# Nanobody mutations against a Devosia DUF2147 protein

The target, a DUF2147 domain-containing protein from Devosia (possibly one domain of it): MKEIFAGVVGTMMLSIGSASAQMADPVVGVWRTLLRSEVTISACETGYCGVLSRIVVPEGLLSGAEAEAAAAMRPEDFFDFRNKDPALRDRPMLGLQILTLRPGSQPYILDGEIYNPEDGNTYSGYVELLSAERIRLNGCVLFNTICRGEEWVRVPPEEVLEPAE

The starting nanobody: QVQLVETGGGLVQAGGSLRLSCAASGNISSINSMGWYRQAPGKQRELVAAINSDDPKLYADSVQGRFTISRDNAKNAVYLQMNSLTPEDTAVYFCNAGVRRNKDSVSRYYYWGQGTQVTVSS

Predicted complex (target, then binder):
């Protein structure tokens, strides 16, 4: 069960920043992005880490030969080929860490870095916990003075895709 | 400008209770979160409890089950009910609020009260 660490790791990370991990771990879980891919956020050594755990290419996003090629590919066949560092372009997109987060100075804010594999850029920014079911990713520039946001919604545990062999 | 005013601190015997209050005033479009931090001598400021407009509420492990945070949105106020106090709860308690100044910004501005002393004697 690939999602098992979300609950267990959240328990093991009870004391991050002296906030109680029992209630402070609502960011842990599987989140659906705007384009319907999924990111799994779990506790990790530096705070919280988010990895691409399901890759969805919506119909109509690509056209022609690209759409046909993508439809024939398995998630394991996608790579981080838009990375600005050629040495990193061999990384698989499935399991790629795109969020590196730490508790912020404020209780519902996680600060950190957000990597966007669609443009190869890393953005500094933060995650805001809006409710138990919604977070907002805020990519910022100019010392967080200009920010753009995207809301992600929690994937209910019963809808989380089990990995296939 | 926004100001936070704390009340309710003081001296109490171990096992006793106190209720802290904090009200925000000034030019506020909305408040997304409010909370309480504390700082004991020689220690870093730590989160005690927080509440936003929606659940969940957050509590430090050391106060879970003993402290209760609540909010009155009409008064822009936050409260901390502190029960079963021990000398380890002795600290200056600070109110904190995350404020949005206008609808066009995603930015949050954070304000702090001046603090109120809580002293728990054995």
């Amino acid at each position: 069960m690939k999602e098992i660490f979300a609950g267990v790791v959240g328990t093991m990370m009870l004391s991050i920043g002296s906030a109680s991990a029992q209630m402070a771990d609502p960011v842990v879980g599987v989140w659906r992005t705007l384009l319907r891919s999924e990111v799994t956020i779990s506790a990790c050594e530096t705070g919280y880490c988010g990895v691409l755990s399901r890759i969805v290419v919506p119909e109509g996003l690509l056209s022609g030969a690209e759409a046909e090629a993508a439809a024939a590919m398995r998630p394991e066949d996608f790579f981080d080929f838009r990375n600005k560092d050629p040495a990193l372009r061999d990384r698989p997109m499935l399991g790629l860490q795109i969020l590196t987060l730490r508790p912020g100075s404020q209780p519902y804010i996680l600060d950190g870095e957000i990597y966007n594999p669609e443009d190869g850029n890393t953005y500094s920014g933060y995650v805001e916990l809006l409710s138990a079911e919604r977070i907002r990713l805020n990519g910022c520039v100019l010392f967080n003075t200009i920010c753009r946001g995207e809301e992600w919604v929690r994937v209910p545990p019963e809808e989380v895709l089990e990995p296939a062999e | 400008q926004v100001q936070l005013v704390e009340t309710g601190g003081g001296l109490v015997q171990a096992g006793g209770s106190l209720r802290l209050s904090c009200a925000a005033s000034g030019n506020i479009s909305s408040i997304n979160s409010m909370g309480w931090y504390r700082q004991a001598p020689g220690k870093q400021r730590e989160l005690v409890a927080a509440i936003n407009s929606d659940d969940p509420k957050l509590y430090a492990d050391s106060v879970q089950g003993r402290f209760t945070i609540s909010r009155d949105n009409a008064k822009n106020a936050v409260y901390l009910q502190m029960n079963s106090l021990t000398p380890e709860d002795t600290a200056v308690y600070f109110c904190n609020a995350g404020v949005r100044r206008n609808k066009d910004s995603v930015s949050r501005y954070y304000y702090w009260g001046q603090g109120t002393q809580v002293t728990v004697s054995s």

Numbering runs sequentially along each chain, without an antibody scheme. The site centers on the target's Ser105–Tyr108 loop, flanked by Met23 and Pro26 and by a strand carrying Glu128 and Leu129. The nanobody meets it with all three CDRs and some framework residues.

All structures and binding effects here are computational predictions, and none has been measured. Each variant is built on and compared with the baseline, the best design up to that point. Mutations are always in the binder.

## Leu58Asp

For this binder, Leu58Asp is predicted to hinder binding. In CDR2, Leu58 rests against the target's Met23, Pro107 and Tyr108, and with Asp the model finds no reliable binding arrangement. A short, charged side chain probably suits this greasy patch poorly, so Leu stays.

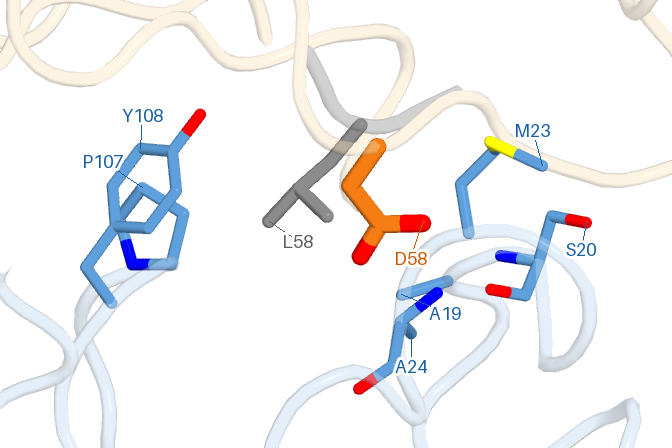
Leu58Asp near target Met23, Pro107 and Tyr108, with the old side chain gray, the new one orange and target residues blue. These views use one predicted model apiece and draw its polar contacts as dashes; a bond that most other predictions lack is treated as absent in the text.

## Asn52Phe/Asn96Lys

Placed in the baseline, Asn52Phe/Asn96Lys shifts predicted binding unfavorably. CDR2's Asn52 lies against target Tyr108 and makes a backbone hydrogen bond with it, while CDR3's Asn96 hydrogen-bonds to target Gln106. The variant cannot be placed with confidence. Either larger side chain might disturb these close polar contacts, and neither is kept.

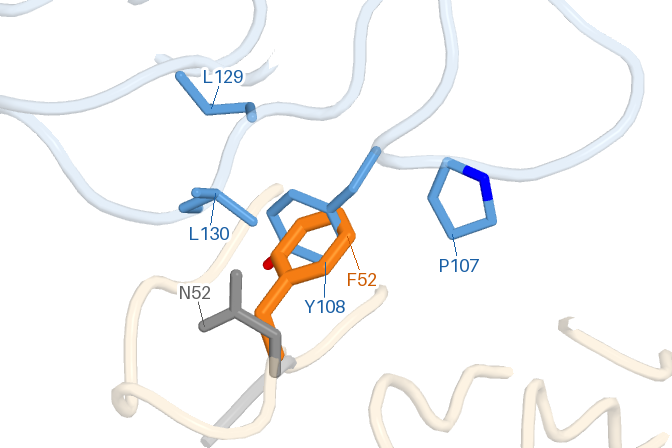
Asn52Phe beside target Pro107, Tyr108, Leu129 and Leu130.

## Pro56Tyr

Relative to the baseline, Pro56Tyr greatly strengthens the predicted association. CDR2's Pro56 touches the target's Pro26 and Leu129. Tyr keeps the backbone hydrogen bond to target Tyr108 but lays its ring against Tyr108, Leu130, Ser131 and Ala132, plausibly filling space that proline cannot reach.

The whole nanobody also shifts. Its Arg100 takes over the salt bridge to target Glu128 from its Arg108, which now pairs with target Asp111, and its Val106 meets target Tyr126. Hydrogen bonds from binder Tyr37 and Asn96 to the target loop are lost. This becomes the baseline.

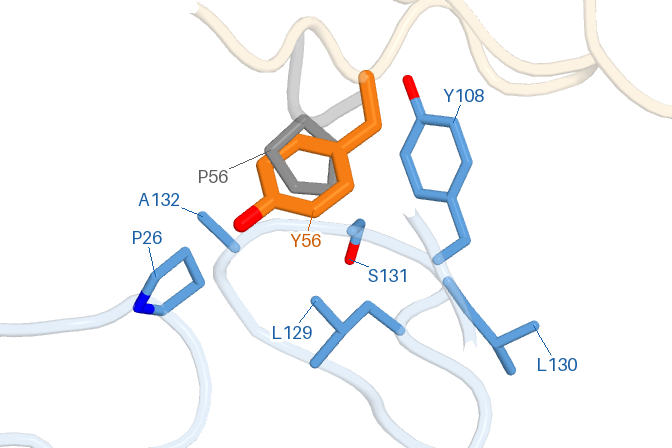
Pro56Tyr among target Pro26, Tyr108 and Leu129 through Ala132.

## Ser107Asp

The Ser107Asp variant is predicted to bind about as well as the baseline. Neither residue at this CDR3 position makes lasting contact with the target, so the new charge seems to have nothing to act on. Ser stays.

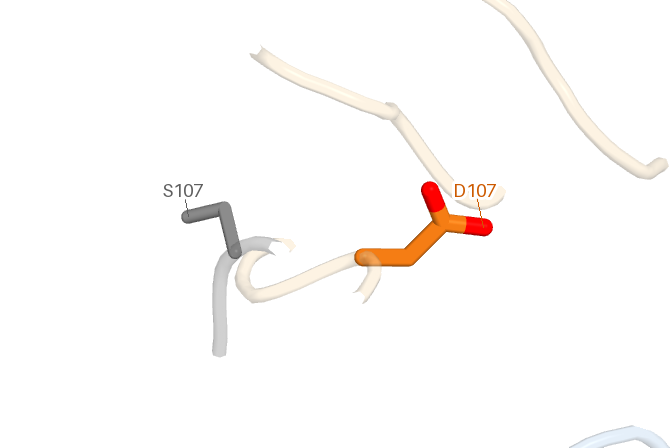
Ser107Asp, with no target residue close enough to draw.

## Ala50Gly/Asp104Glu

Ala50Gly/Asp104Glu is binding-neutral in the model. In CDR2, Gly50 keeps the backbone hydrogen bond to target Tyr108 but gives up alanine's packing against Pro107 and Tyr108. In CDR3, Asp104 only grazes target Cys147, and Glu finds no regular partner. Binder Tyr37 gains contact with target Pro107 as Leu58 loses it, which may help even things out. The baseline is unchanged.

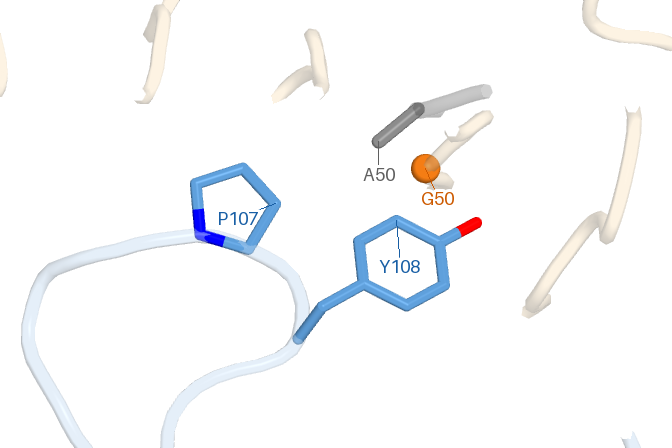
Ala50Gly next to target Pro107 and Tyr108.

## Arg100Lys

Arg100Lys leaves predicted binding about where it was. CDR3's Arg100 forms a salt bridge with target Glu128 but also sits near the like-charged target Arg136. Lys holds neither contact, so losing an attraction and a repulsion together may cancel out. Binder Asp61 also picks up contact with target Ala21. Arg stays.

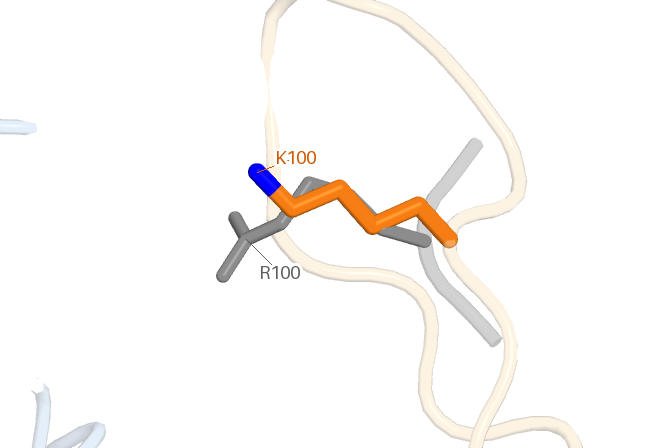
Arg100Lys, with no target residue within drawing range.

## Ile51Val

Ile51Val does not appreciably alter the predicted association. This CDR2 position hydrogen-bonds to target Tyr108 through its backbone, which Val does too, so trimming the side chain probably matters little. Ile is retained.

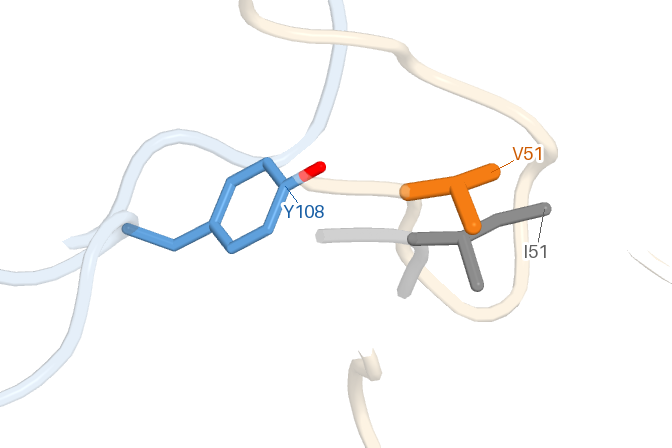
Ile51Val alongside target Tyr108.

## Asp54Asn/Val106Arg

The Asp54Asn/Val106Arg variant is predicted to bind better than the baseline. In CDR2, position 54 trades a salt bridge with target Arg134 for a hydrogen bond to the backbone of target Leu130, which an amide can donate and a carboxylate cannot. In CDR3, Val106's contact with target Tyr126 disappears, and Arg has no stable partner.

The nanobody shifts again. Its Arg108 returns from target Asp111 to Glu128, its Arg100 leaves both Glu128 and Arg136, and its Tyr37 settles against target Pro107. Neither mutation is tested alone, so the gain belongs to the pair, and both carry forward.

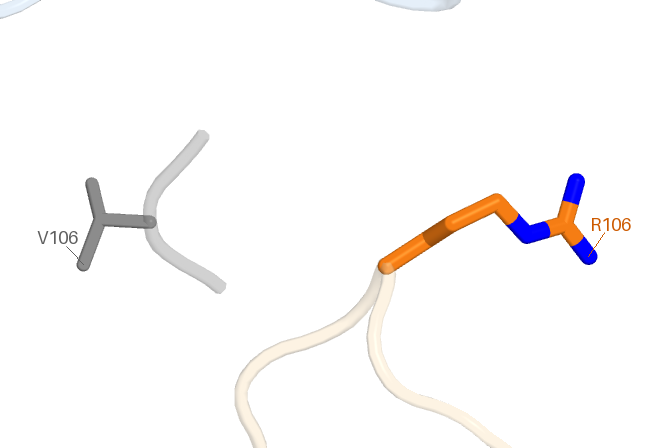
Val106Arg, with no target residue near enough to show.

## Ala50Arg/Tyr110Gly

For this binder, Ala50Arg/Tyr110Gly is expected to hinder binding severely. Ala50 fits against target Pro107 and Tyr108, CDR3's Tyr110 leans on target Gln106, and the variant has no dependable modelled placement. Arg may crowd a spot that accepts Ala or Gly, while Gly110 removes an aromatic contact. The two effects cannot be separated, and the pair is dropped.

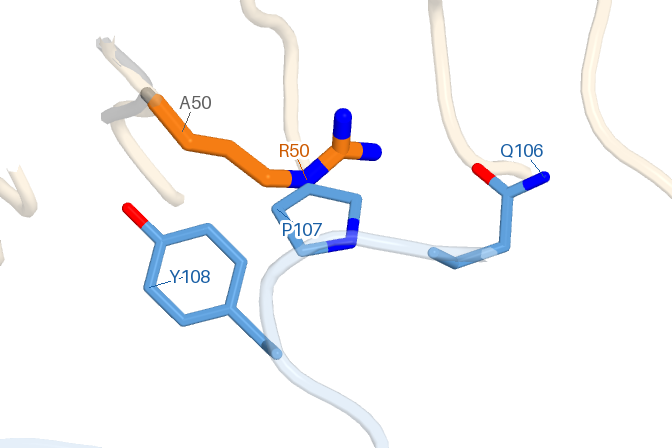
Ala50Arg facing target Gln106, Pro107 and Tyr108.

## Tyr56Trp

In the baseline, Tyr56Trp shifts predicted binding very unfavorably. Trp keeps tyrosine's contacts with target Tyr108 and Leu130 through Ala132, and adds Pro26 and Leu129, so the contacts do not explain the loss. The larger ring may fit awkwardly despite touching more. Tyr stays.

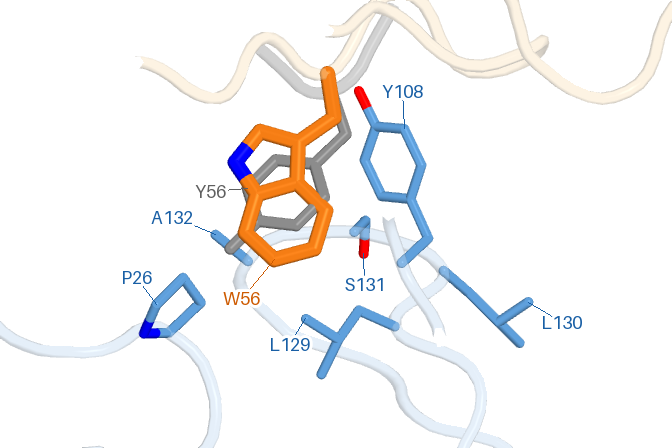
Tyr56Trp surrounded by target Pro26, Tyr108 and Leu129 through Ala132.

## Tyr56Ile

Relative to the baseline, Tyr56Ile greatly weakens the predicted association. Tyr's ring spans target Tyr108 and Leu130 through Ala132, whereas Ile leaves the model unsure where the nanobody sits. Hydrophobicity alone appears insufficient, perhaps because a branched side chain lacks the ring's reach and flat face. Ile is discarded.

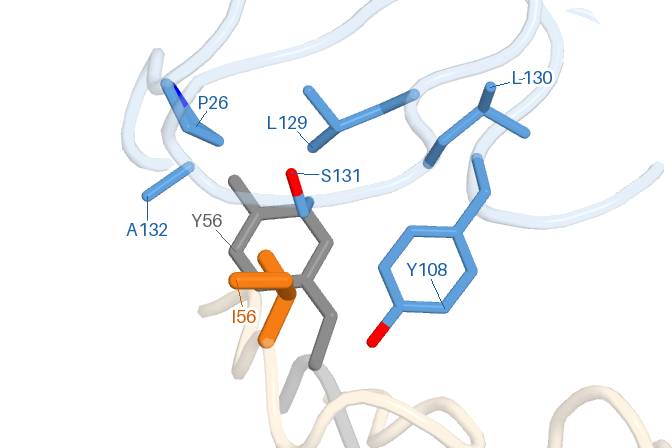
Tyr56Ile near target Pro26, Tyr108 and Leu129 through Ala132.

## Asn52Pro/Tyr59Arg

The Asn52Pro/Tyr59Arg variant is predicted to bind far worse than the baseline. Asn52 by now hydrogen-bonds to the backbone of target Leu130 as well as engaging Tyr108, while Tyr59, also in CDR2, has no persistent target contact. No convincing complex emerges. Proline lacks both the side-chain amide and a backbone NH, making it the likelier culprit, though Arg59 cannot be excluded. Neither is kept.

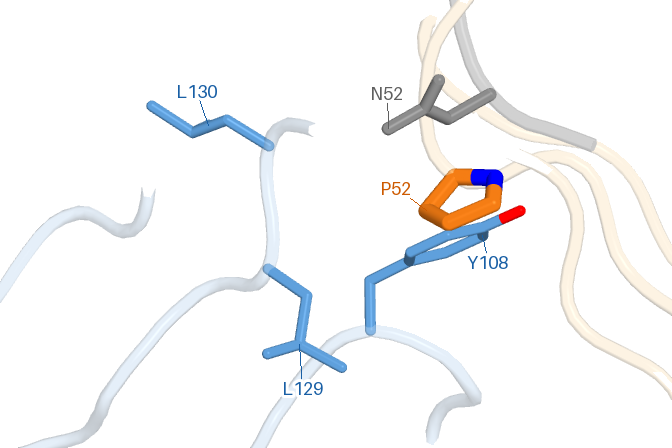
Asn52Pro beside target Tyr108, Leu129 and Leu130.

## Ser33Arg

Ser33Arg is predicted to hinder binding badly. CDR1's small Ser33 sits directly against target Tyr108, and with Arg the binding geometry becomes uncertain. There is probably too little room for a long, charged side chain here, so Ser stays.

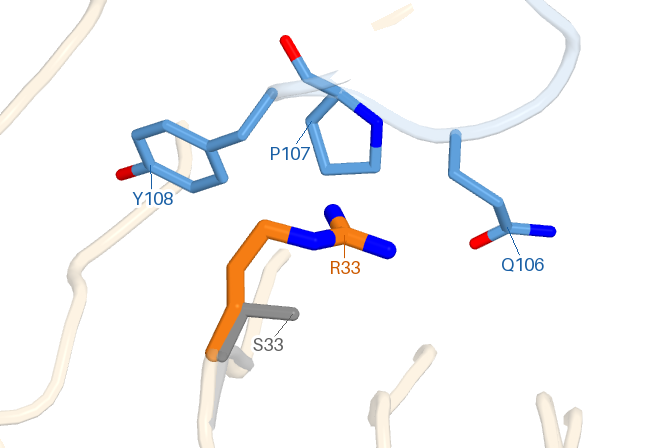
Ser33Arg by target Gln106, Pro107 and Tyr108.

## Gly98Asp

Placed in the baseline, Gly98Asp shifts predicted binding favorably. CDR3's Gly98 has no consistent target contact, and Asp only brushes target Gln106, which hardly explains the gain. Replacing a flexible glycine might steady the loop, but that is conjecture. Asp98 joins the baseline.

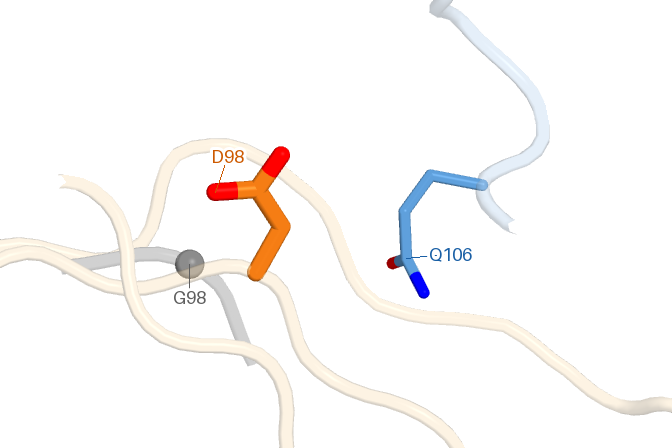
Gly98Asp near target Gln106.

## Tyr56Phe

Tyr56Phe leaves the predicted association essentially unaltered. Phe preserves the backbone hydrogen bond to target Tyr108 and the packing against Tyr108 and Leu130 through Ala132, and also reaches Pro26. This suggests that the six-membered ring does the work and the hydroxyl is dispensable. The baseline keeps Tyr.

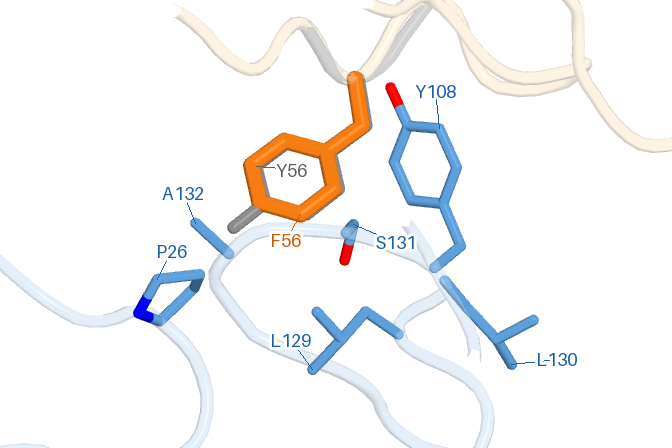
Tyr56Phe among target Pro26, Tyr108 and Leu129 through Ala132.

## Tyr56Asn

The Tyr56Asn variant is predicted to bind far worse than the baseline. The ring that covers target Tyr108 and Leu130 through Ala132 is gone, and the model settles on no trustworthy arrangement. A small polar amide presumably cannot replace that surface, so Tyr remains.

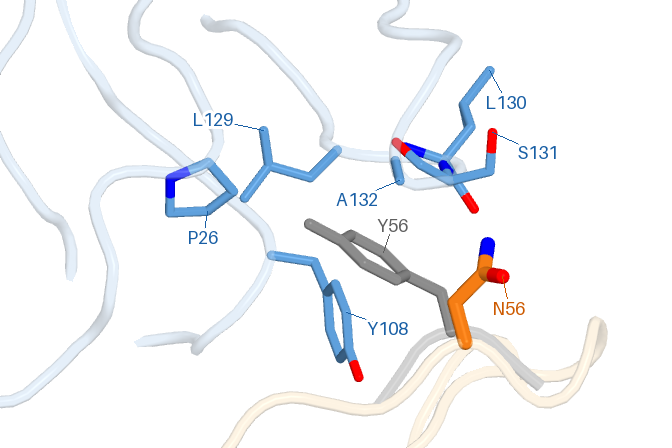
Tyr56Asn opposite target Pro26, Tyr108 and Leu129 through Ala132.

## Arg108Ile

For this binder, Arg108Ile is expected to hinder binding. CDR3's Arg108 forms a salt bridge with target Glu128, while Ile makes no sustained contact. Binder Tyr37 also loses its hold on target Ser105 and Pro107, and binder Asn96 its hydrogen bond to Gln106, both hydrogen bonds having returned in the baseline. The salt bridge may therefore help seat the wider interface. Arg stays.

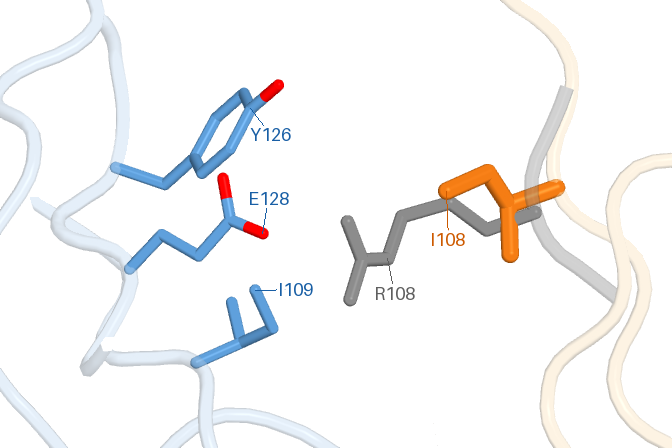
Arg108Ile near target Ile109, Tyr126 and Glu128.

## The overall best design

The best design carries Asp54Asn/Pro56Tyr/Gly98Asp/Val106Arg. It is predicted to bind far better than the starting nanobody, with a confidently modelled interface.

Its sequence: QVQLVETGGGLVQAGGSLRLSCAASGNISSINSMGWYRQAPGKQRELVAAINSNDYKLYADSVQGRFTISRDNAKNAVYLQMNSLTPEDTAVYFCNADVRRNKDSRSRYYYWGQGTQVTVSS

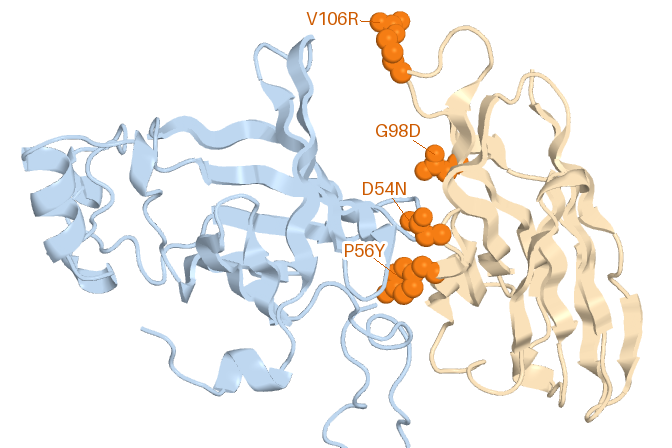
The final complex, with the target pale blue, the binder pale orange and side chains that differ from the start as orange spheres.

## What this target wants from a binder

The predictions favor a CDR2 fitted closely around target Tyr108, with backbone hydrogen bonds from binder positions 50, 51, 52 and 56. The clearest preference is for Tyr or Phe at 56, lying between target Tyr108 and Leu130 through Ala132. Pro, Ile, Asn and Trp all fare much worse there.

Around that ring, the model favors hydrophobic Leu58 against target Met23 and Pro107, and small residues at binder positions 33 and 50. Asn52 and Asn54 supply hydrogen bonds to the target backbone around Leu130, although the evidence for both, as for position 50, comes from paired mutations. Binder Tyr37, Leu47, Asn96 and Tyr110 line the target's Ser105–Pro107 stretch, and binder Arg108 provides the positive charge for target Glu128. Asp98 is favored for unclear reasons, and Arg106 only as half of a pair.

The tested changes at binder positions 51, 100, 104 and 107 look tolerated. What the predictions advise against is crowding target Tyr108 with long, charged side chains, putting an acid in Leu58's hydrophobic patch, or leaving target Glu128 without its arginine partner.